The target is a glutathione peroxidase from Myxococcota.

Target sequence: MAVLVAVAGCSSTETQTPSGGQTASSSSGGSSGAKPGPVPTGTPTSDPGPGPAACSGAAGELYALTSKSIALEDVPLCRYKGEVLLIVNGASDCGYTPQYAPLQAMYVKYKAQGFDVLAFPSKSFNQERGTEKEVSEFCTKEYGITFPLFQIGWVVDRPAQGEPIRAEYKWLMAQPGMDSPVAWNFEKFLIGRDGKVAKRFLTAVEPDSKEVTDAIEAELAKPR

Starting nanobody, numbered sequentially: QVQLVESGGGLVQAGGSLRLSCAASGNLSSLALMGWYRQTPGSQRELVATINIFLDSSAGNTNYVDSVKGRFTISGDNAKNTVYLQMSSLKPEDTAVYYCNLKNFRRRSGKAYDYWGQGTQVTVSS

Backbone model:
């Protein structure tokens, strides 16, 4: 039965409203000149949609993967070359679900400098809603999320139970020093502009903490 | 405590425009999410639009339900703690009571408080 790991503040049922952070996040200073690959024009959305037609990634790179967005469209991850990425496995019914609020704030703050949050909703810990539409609507309605959301999948490899790990997390687990399985919802992997894993943060580390923001800024300061 | 005061509703002909306002007062989180919902009799409140009012107003801080994209624009004035919903090309189907909502997120508490305005009627005549 469900893991009753003592997660302070984690609601055990599906009736929660999200809680928010108290961190004041200053907005980024409007549109920035000279930034790489501007956000595509159009309406704000948590659905990344199809990527640029002319990109590719080398075998063995994160950028060689094609993911499905929450709207079930193909997203070549090579569209994110040169960006700093925070990869997060999310869930809608966890006590840590309120981390979506500071994740949104970090996304808005850093996106003009070449930063994205890539959120991978996961059923691996039994705290996700049943359909992609429901997850997308929840994230928009409850947290105002506009960073990319991807198809629901598995972040822990349990193929004998019909739960094969999704390709993006298989890649993460194969990276140097990253072979410990994801232990809970809202683990975070920071990917540098070179496409390599720079840091991993466990569930309880807040996305807007100094530890995380210093790491993001250090990677953003590197040349593209 | 947070209080929300809505204004700007009324009667308008199809194709017309209205601007709704919602002024928030009280202890607001910098992560606050504000939005507009609407409700017709016998239905659940449905989302219309959201805005992270204290984040940069560049792309990435607003969301819209598909049925209003291109017709409605949500915006914020941080100095007045006020959000606006500019409604254009109104249709009879937009007739509803419009409610301002604020979600006041608290770090590490696991809960957010929802605050609702009293509602303002929008009626679009055919």
């Amino acid at each position: 039965m469900a893991v009753l790991v003592a997660v302070a503040g984690c609601s055990s049922t599906e009736t929660q409203t999200p809680s928010g952070g108290q961190t004041a996040s200053s907005s980024s200073g409007g549109s920035s000149g000279a930034k790489p690959g501007p956000v595509p024009t159009g309406t704000p959305t948590s659905d990344p949609g199809p990527g640029p037609a002319a990109c590719s990634g080398a075998a063995g790179e994160l950028y060689a993967l094609t993911s499905k967005s929450i709207a079930l469209e193909d997203v070549p991850l090579c569209r994110y070359k040169g960006e700093v990425l925070l990869i997060v496995n999310g869930a809608s019914d966890c006590g840590y679900t309120p981390q979506y609020a500071p994740l949104q704030a970090m996304y808005v703050k850093y996106k003009a400098q070449g930063f994205d949050v890539l959120a991978f909703p996961s059923k691996s810990f039994n705290q996700e809603r049943g359909t992609e539409k429901e997850v997308s609507e929840f994230c928009t309605k409850e947290y105002g999320i506009t960073f990319p959301l991807f198809q629901i999948g598995w972040v822990v490899d349990r193929p004998a139970q019909g739960e094969p790990i999704r390709a993006e997390y298989k890649w993460l687990m194969a990276q140097p020093g990253m072979d410990s399985p994801v232990a809970w919802n809202f683990e975070k992997f920071l990917i540098g502009r070179d496409g390599k894993v720079a840091k991993r943060f466990l569930t309880a580390v807040e996305p807007d903490s100094k530890e995380v923001t210093d790491a993001i800024e250090a990677e953003l300061a590197k040349p593209r | 405590q947070v209080q929300l005061v809505e204004s700007g509703g009324g009667l308008v002909q199809a194709g017309g425009s209205l601007r709704l306002s919602c002024a928030a007062s009280g202890n607001l989180s910098s992560l606050a999410l504000m939005g507009w919902y609407r409700q017709t009799p016998g239905s659940q409140r449905e989302l219309v639009a959201t805005i992270n009012i204290f984040l940069d107003s560049s792309a990435g801080n607003t969301n819209y339900v598909d049925s209003v994209k291109g017709r409605f624009t949500i915006s914020g004035d941080n100095a007045k703690n006020t959000v606006y919903l500019q409604m254009s090309s109104l249709k009879p189907e937009d007739t509803a009571v419009y409610y301002c909502n604020l979600k006041n997120f608290r770090r590490r508490s696991g809960k957010a408080y929802d605050y609702w305005g009293q509602g303002t009627q929008v009626t679009v005549s055919s």

All structures and binding outcomes here are computed, not measured.

Q: In which direction do the binder mutations L31S, A59V and R106Y shift affinity?

A: Sharply downward, by prediction, and no reliable binding mode remains. In the starting design, CDR1's L31 rests on target A101 and P102, the backbone of CDR2's A59 hydrogen-bonds to target K111, and CDR3's R106 has no steady partner. Small, polar serine may give up the nonpolar contact, though the mutations are not tested separately.

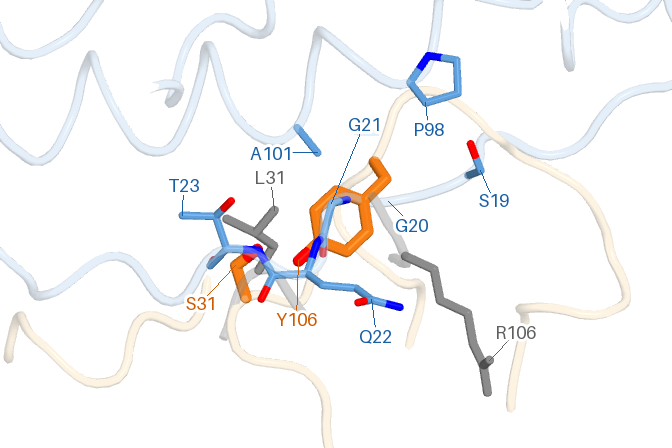
L31S and R106Y near target T23, P98 and A101, with old side chains gray, new ones orange and target residues blue. Dashes in these pictures mark polar contacts in a single prediction; only those that persist from model to model count as bonds in the text.

Q: With L31I, D56G and R107S swapped in, does the binder hold on any differently?

A: Yes, it is predicted to hold far less well, with no dependable pose. Isoleucine branches closer to the backbone than L31, serine removes R107's salt bridge to target D208, and D56 in CDR2 has no steady contact to lose. Either shape or charge could contribute.

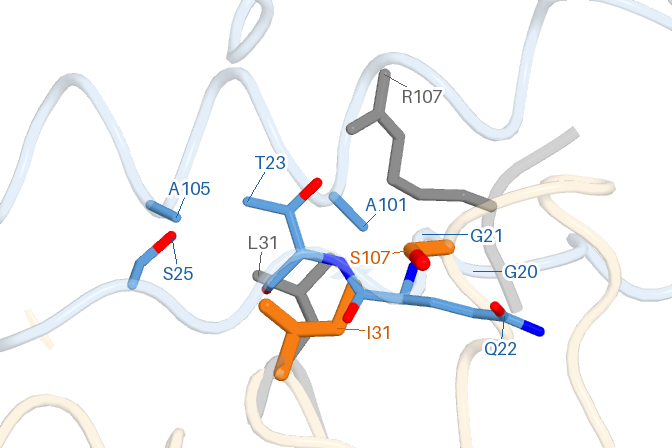
L31I and R107S near target T23, S25, A101 and A105.

Q: Quick check on L31K, R108S and K111N: gain, loss, or wash?

A: A large predicted loss, leaving the pose uncertain. In CDR3, R108 only grazes target E206, and the binder's own K111 has no regular partner. Placing charged lysine at L31's nonpolar contact is therefore a plausible, unproven cause.

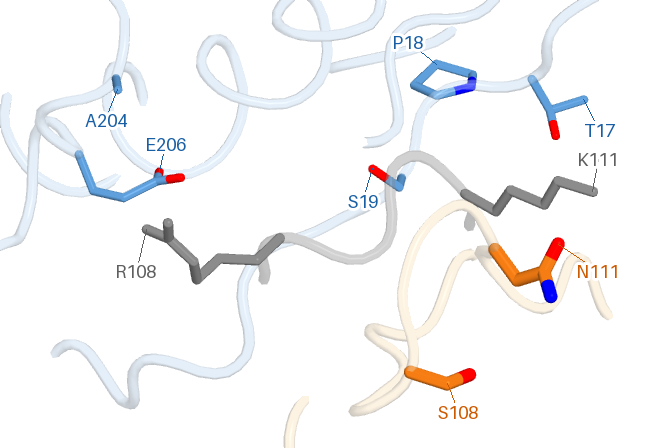
Binder mutations K111N and R108S near target S19, A204 and E206.

Q: L28I, I53P and S58D would impair recognition of the target. True?

A: Not true; predicted recognition improves, and this design replaces the start as the incumbent. The binder shifts on the target, yet neither position 28 in CDR1 nor 53 and 58 in CDR2 makes steady contact before or after, so contacts do not explain the gain.

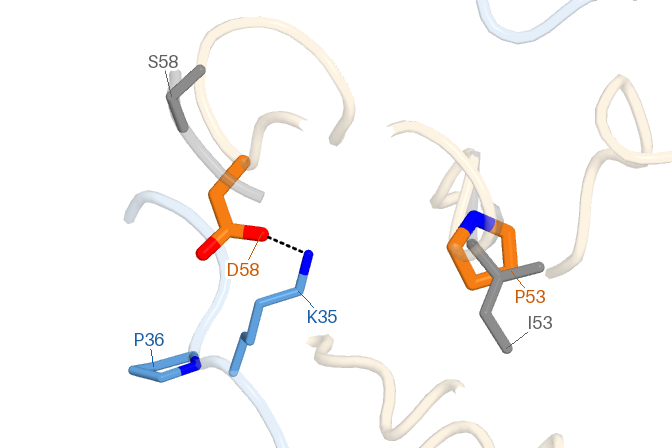
S58D and I53P with target K35 and P36.

Q: Would R106N, R107N and Y115L be worth keeping?

A: No, predicted binding falls far below the incumbent's, with no trustworthy pose. Of these CDR3 residues, R106 brushes target P98, R107 pairs with target D208, and Y115 has no steady contact. Neutral asparagine cannot form the salt bridge, which may explain part of the decline.

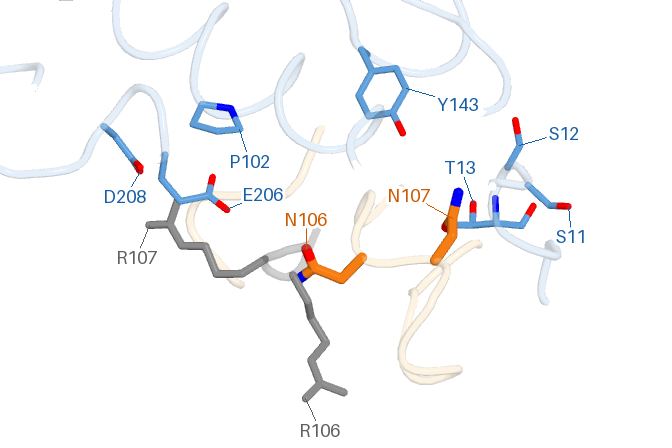
R107N and R106N near target P102, Y143, E206 and D208.

Q: Which way do L31I, S57G and K103R move affinity?

A: Steeply downward in the prediction, and the binder finds no settled position. In the incumbent, L31 lies against target P102, CDR2's S57 skims target V108, and CDR3's K103 both presses against target E142 and forms a salt bridge with it. The mutations at 31 and 103 preserve chemical class, so shape may matter.

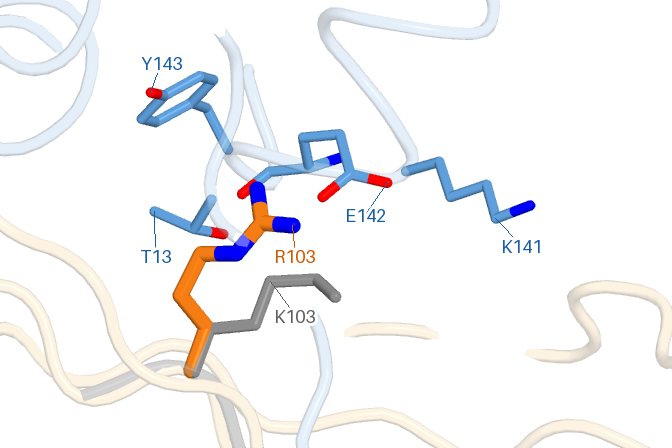
K103R near target K141, E142 and Y143.

Q: Does K103G alone change the binder's hold?

A: Yes, the modelled hold is far weaker, with no clear pose. Glycine has neither the positive charge to pair with target E142 nor the carbon chain to lie against it, suggesting that this contact is an anchor.

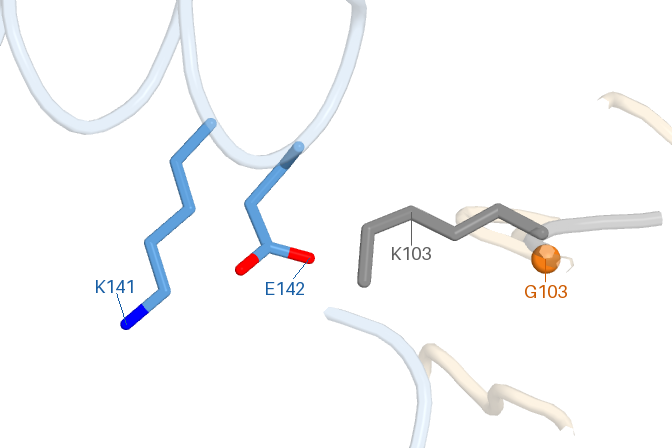
K103G near target K141 and E142.

Q: K103R by itself: gain, loss, or wash?

A: A heavy predicted loss, again without a reliable pose. Arginine keeps the charge, so charge alone appears insufficient beside target E142. Its broad, flat tip may not fit where lysine's compact amine does. This mutation could also account for the result with L31I and S57G.

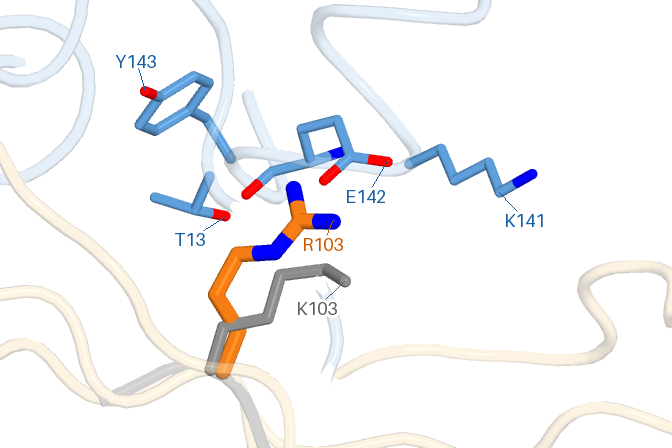
K103R with target T13, K141, E142 and Y143.

Q: L33M would impair recognition. True?

A: True; predicted recognition suffers greatly, and no convincing complex forms. L33 in CDR1 sits against target Y143 and G144. Methionine is also nonpolar, but longer and more flexible, so the site seems to prefer leucine's compact shape.

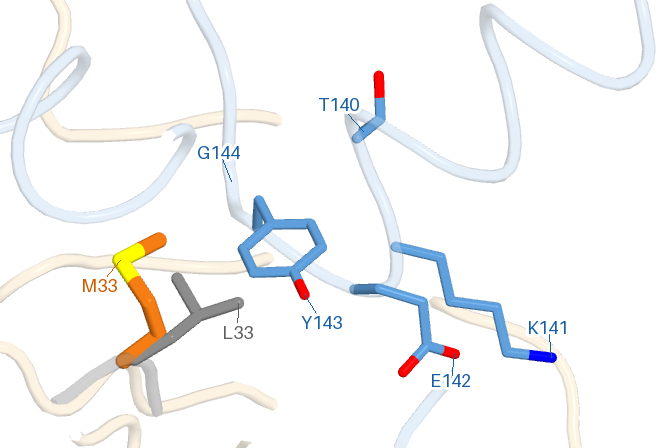
L33M beside target T140 through G144.

Q: If L55M were adopted, would it be worth keeping?

A: No, computed binding declines steeply and the pose becomes uncertain. L55 in CDR2 nestles against A105 and V108 on a target helix. A branched leucine may cover these small nonpolar side chains better than a slender methionine does.

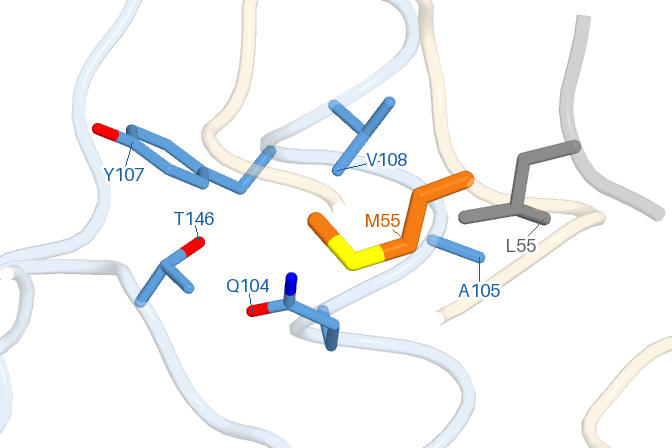
L55M near target Q104, A105, Y107 and V108.

Q: In which direction does L55F shift affinity?

A: Downward; predicted affinity drops, though less than with methionine. Phenylalanine retains the contacts with target A105 and V108 and also reaches Q104, while the binder moves. The ring may require an adjustment that costs more than the added contact returns.

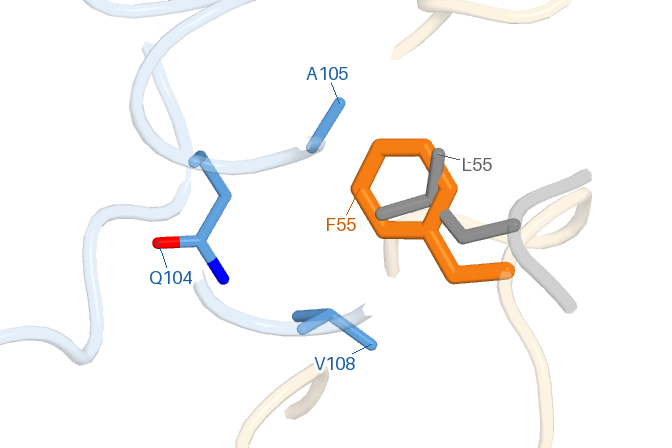
L55F near target Q104, A105 and V108.

Q: With P53L, S57T and R107S, does the binder hold on differently?

A: Yes, it is expected to hold less well. In an altered pose, T57 sits more fully against target V108, position 53 still lacks a steady partner, and S107 loses the salt bridge to target D208. That loss may outweigh the added packing, although a pose can evidently form without the bridge.

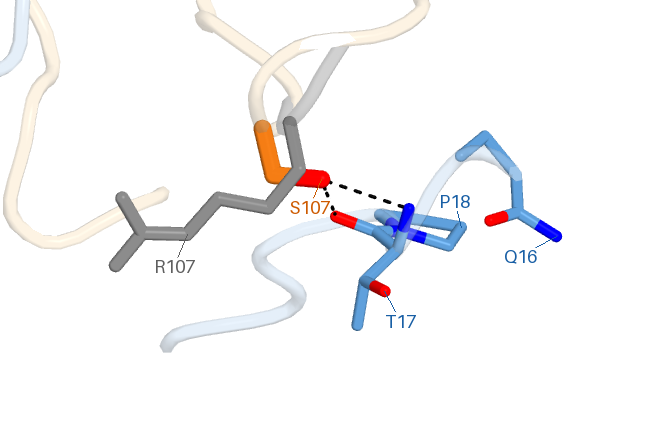
R107S with target Q16, T17 and P18.

Q: Quick check on F54Y: gain, loss, or wash?

A: A predicted gain, so F54Y joins L28I, I53P and S58D in the incumbent. Tyrosine adds a hydroxyl to this CDR2 ring, but neither version steadily touches the target. As the binder repositions, L33 gains contact with target E142, R107 settles against target E206, and binder D114 no longer lies close to the like charge of target E142. The benefit is probably indirect.

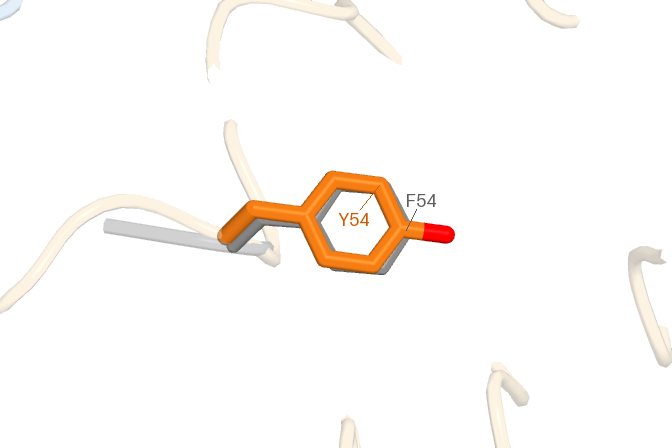
F54Y, with no target residue close enough to draw.

Q: L33Y, S57G and S109R would impair recognition. True?

A: True; modelled recognition is far poorer than the new incumbent's. Y33 keeps leucine's contacts, adds packing against target K141, and hydrogen-bonds to the backbone of target T140 and K141. Binder A59 also meets target K111 as the pose changes.

However, G57 only grazes target V108, and in CDR3 the backbone hydrogen bond from position 109 to target G95 fades to a light touch. Framework N63 loses its packing against target T140 and its hydrogen bonds to the backbone of G144 and I145. Bulky tyrosine may displace the binder, but any of the mutations could contribute.

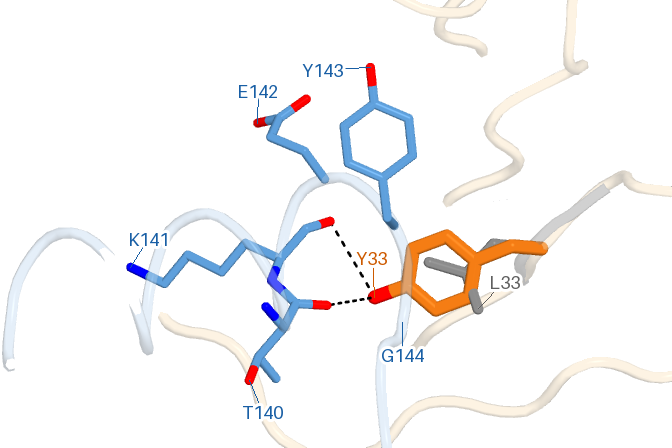
L33Y beside target T140 through G144.

Q: Would L31N be worth adopting?

A: No, predicted binding declines sharply, leaving no dependable pose. Asparagine is near leucine in size but brings a polar amide to target P102's nonpolar ring. This lone mutation supports the inference that replacing L31 contributes to the earlier losses, although isoleucine there would implicate shape rather than polarity.

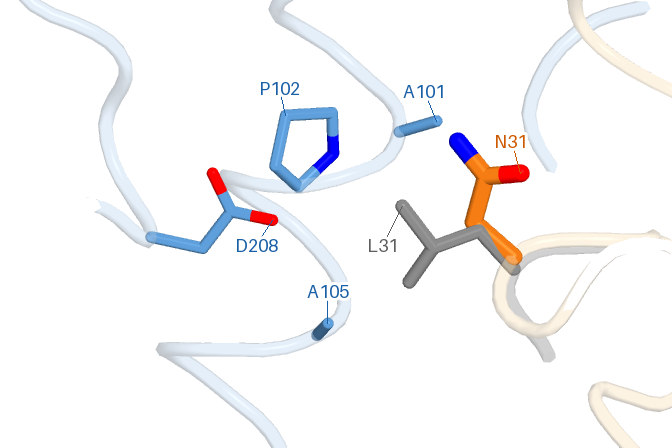
L31N near target A101, P102, A105 and D208.

The best design overall carries L28I, I53P, F54Y and S58D, and is predicted to bind far better than the start: QVQLVESGGGLVQAGGSLRLSCAASGNISSLALMGWYRQTPGSQRELVATINPYLDSDAGNTNYVDSVKGRFTISGDNAKNTVYLQMSSLKPEDTAVYYCNLKNFRRRSGKAYDYWGQGTQVTVSS

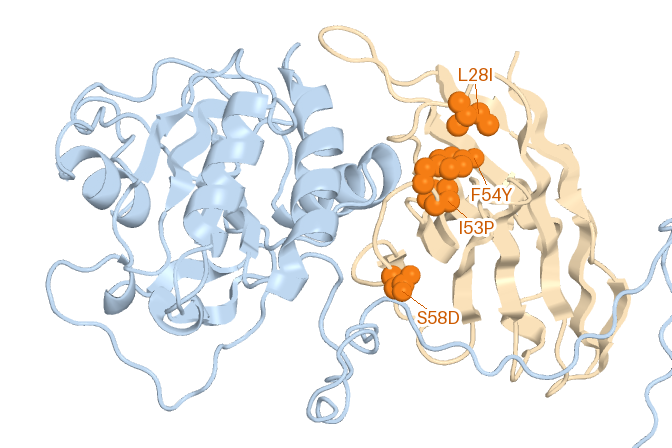
The final complex, with the target pale blue, the binder pale orange and the side chains changed by L28I, I53P, F54Y and S58D as orange spheres.

For this target, the predictions favor compact nonpolar leucines at binder position 31 against target P102, at 33 against target E142 through G144, and at 55 against target A105 and V108. They favor lysine specifically at 103, facing target E142. Arginine at 107, pairing with target E206 and D208, also looks useful, though it is never changed alone.

Other binder residues complete the modelled interface. N52 and the G60 backbone hydrogen-bond to target Q104, N63 to the backbone of target G144 and I145, R108 to target Y96, and the S109 backbone to target G95. L47 rests on target K141, S57 on target V108, and F105 on target P98, A101 and P102.

The predictions argue against polar residues at 31, methionine at 33 or 55, phenylalanine at 55, and glycine or arginine at 103. They favor preserving these contact residues and varying nearby loop positions that do not steadily touch the target, where both improvements arise.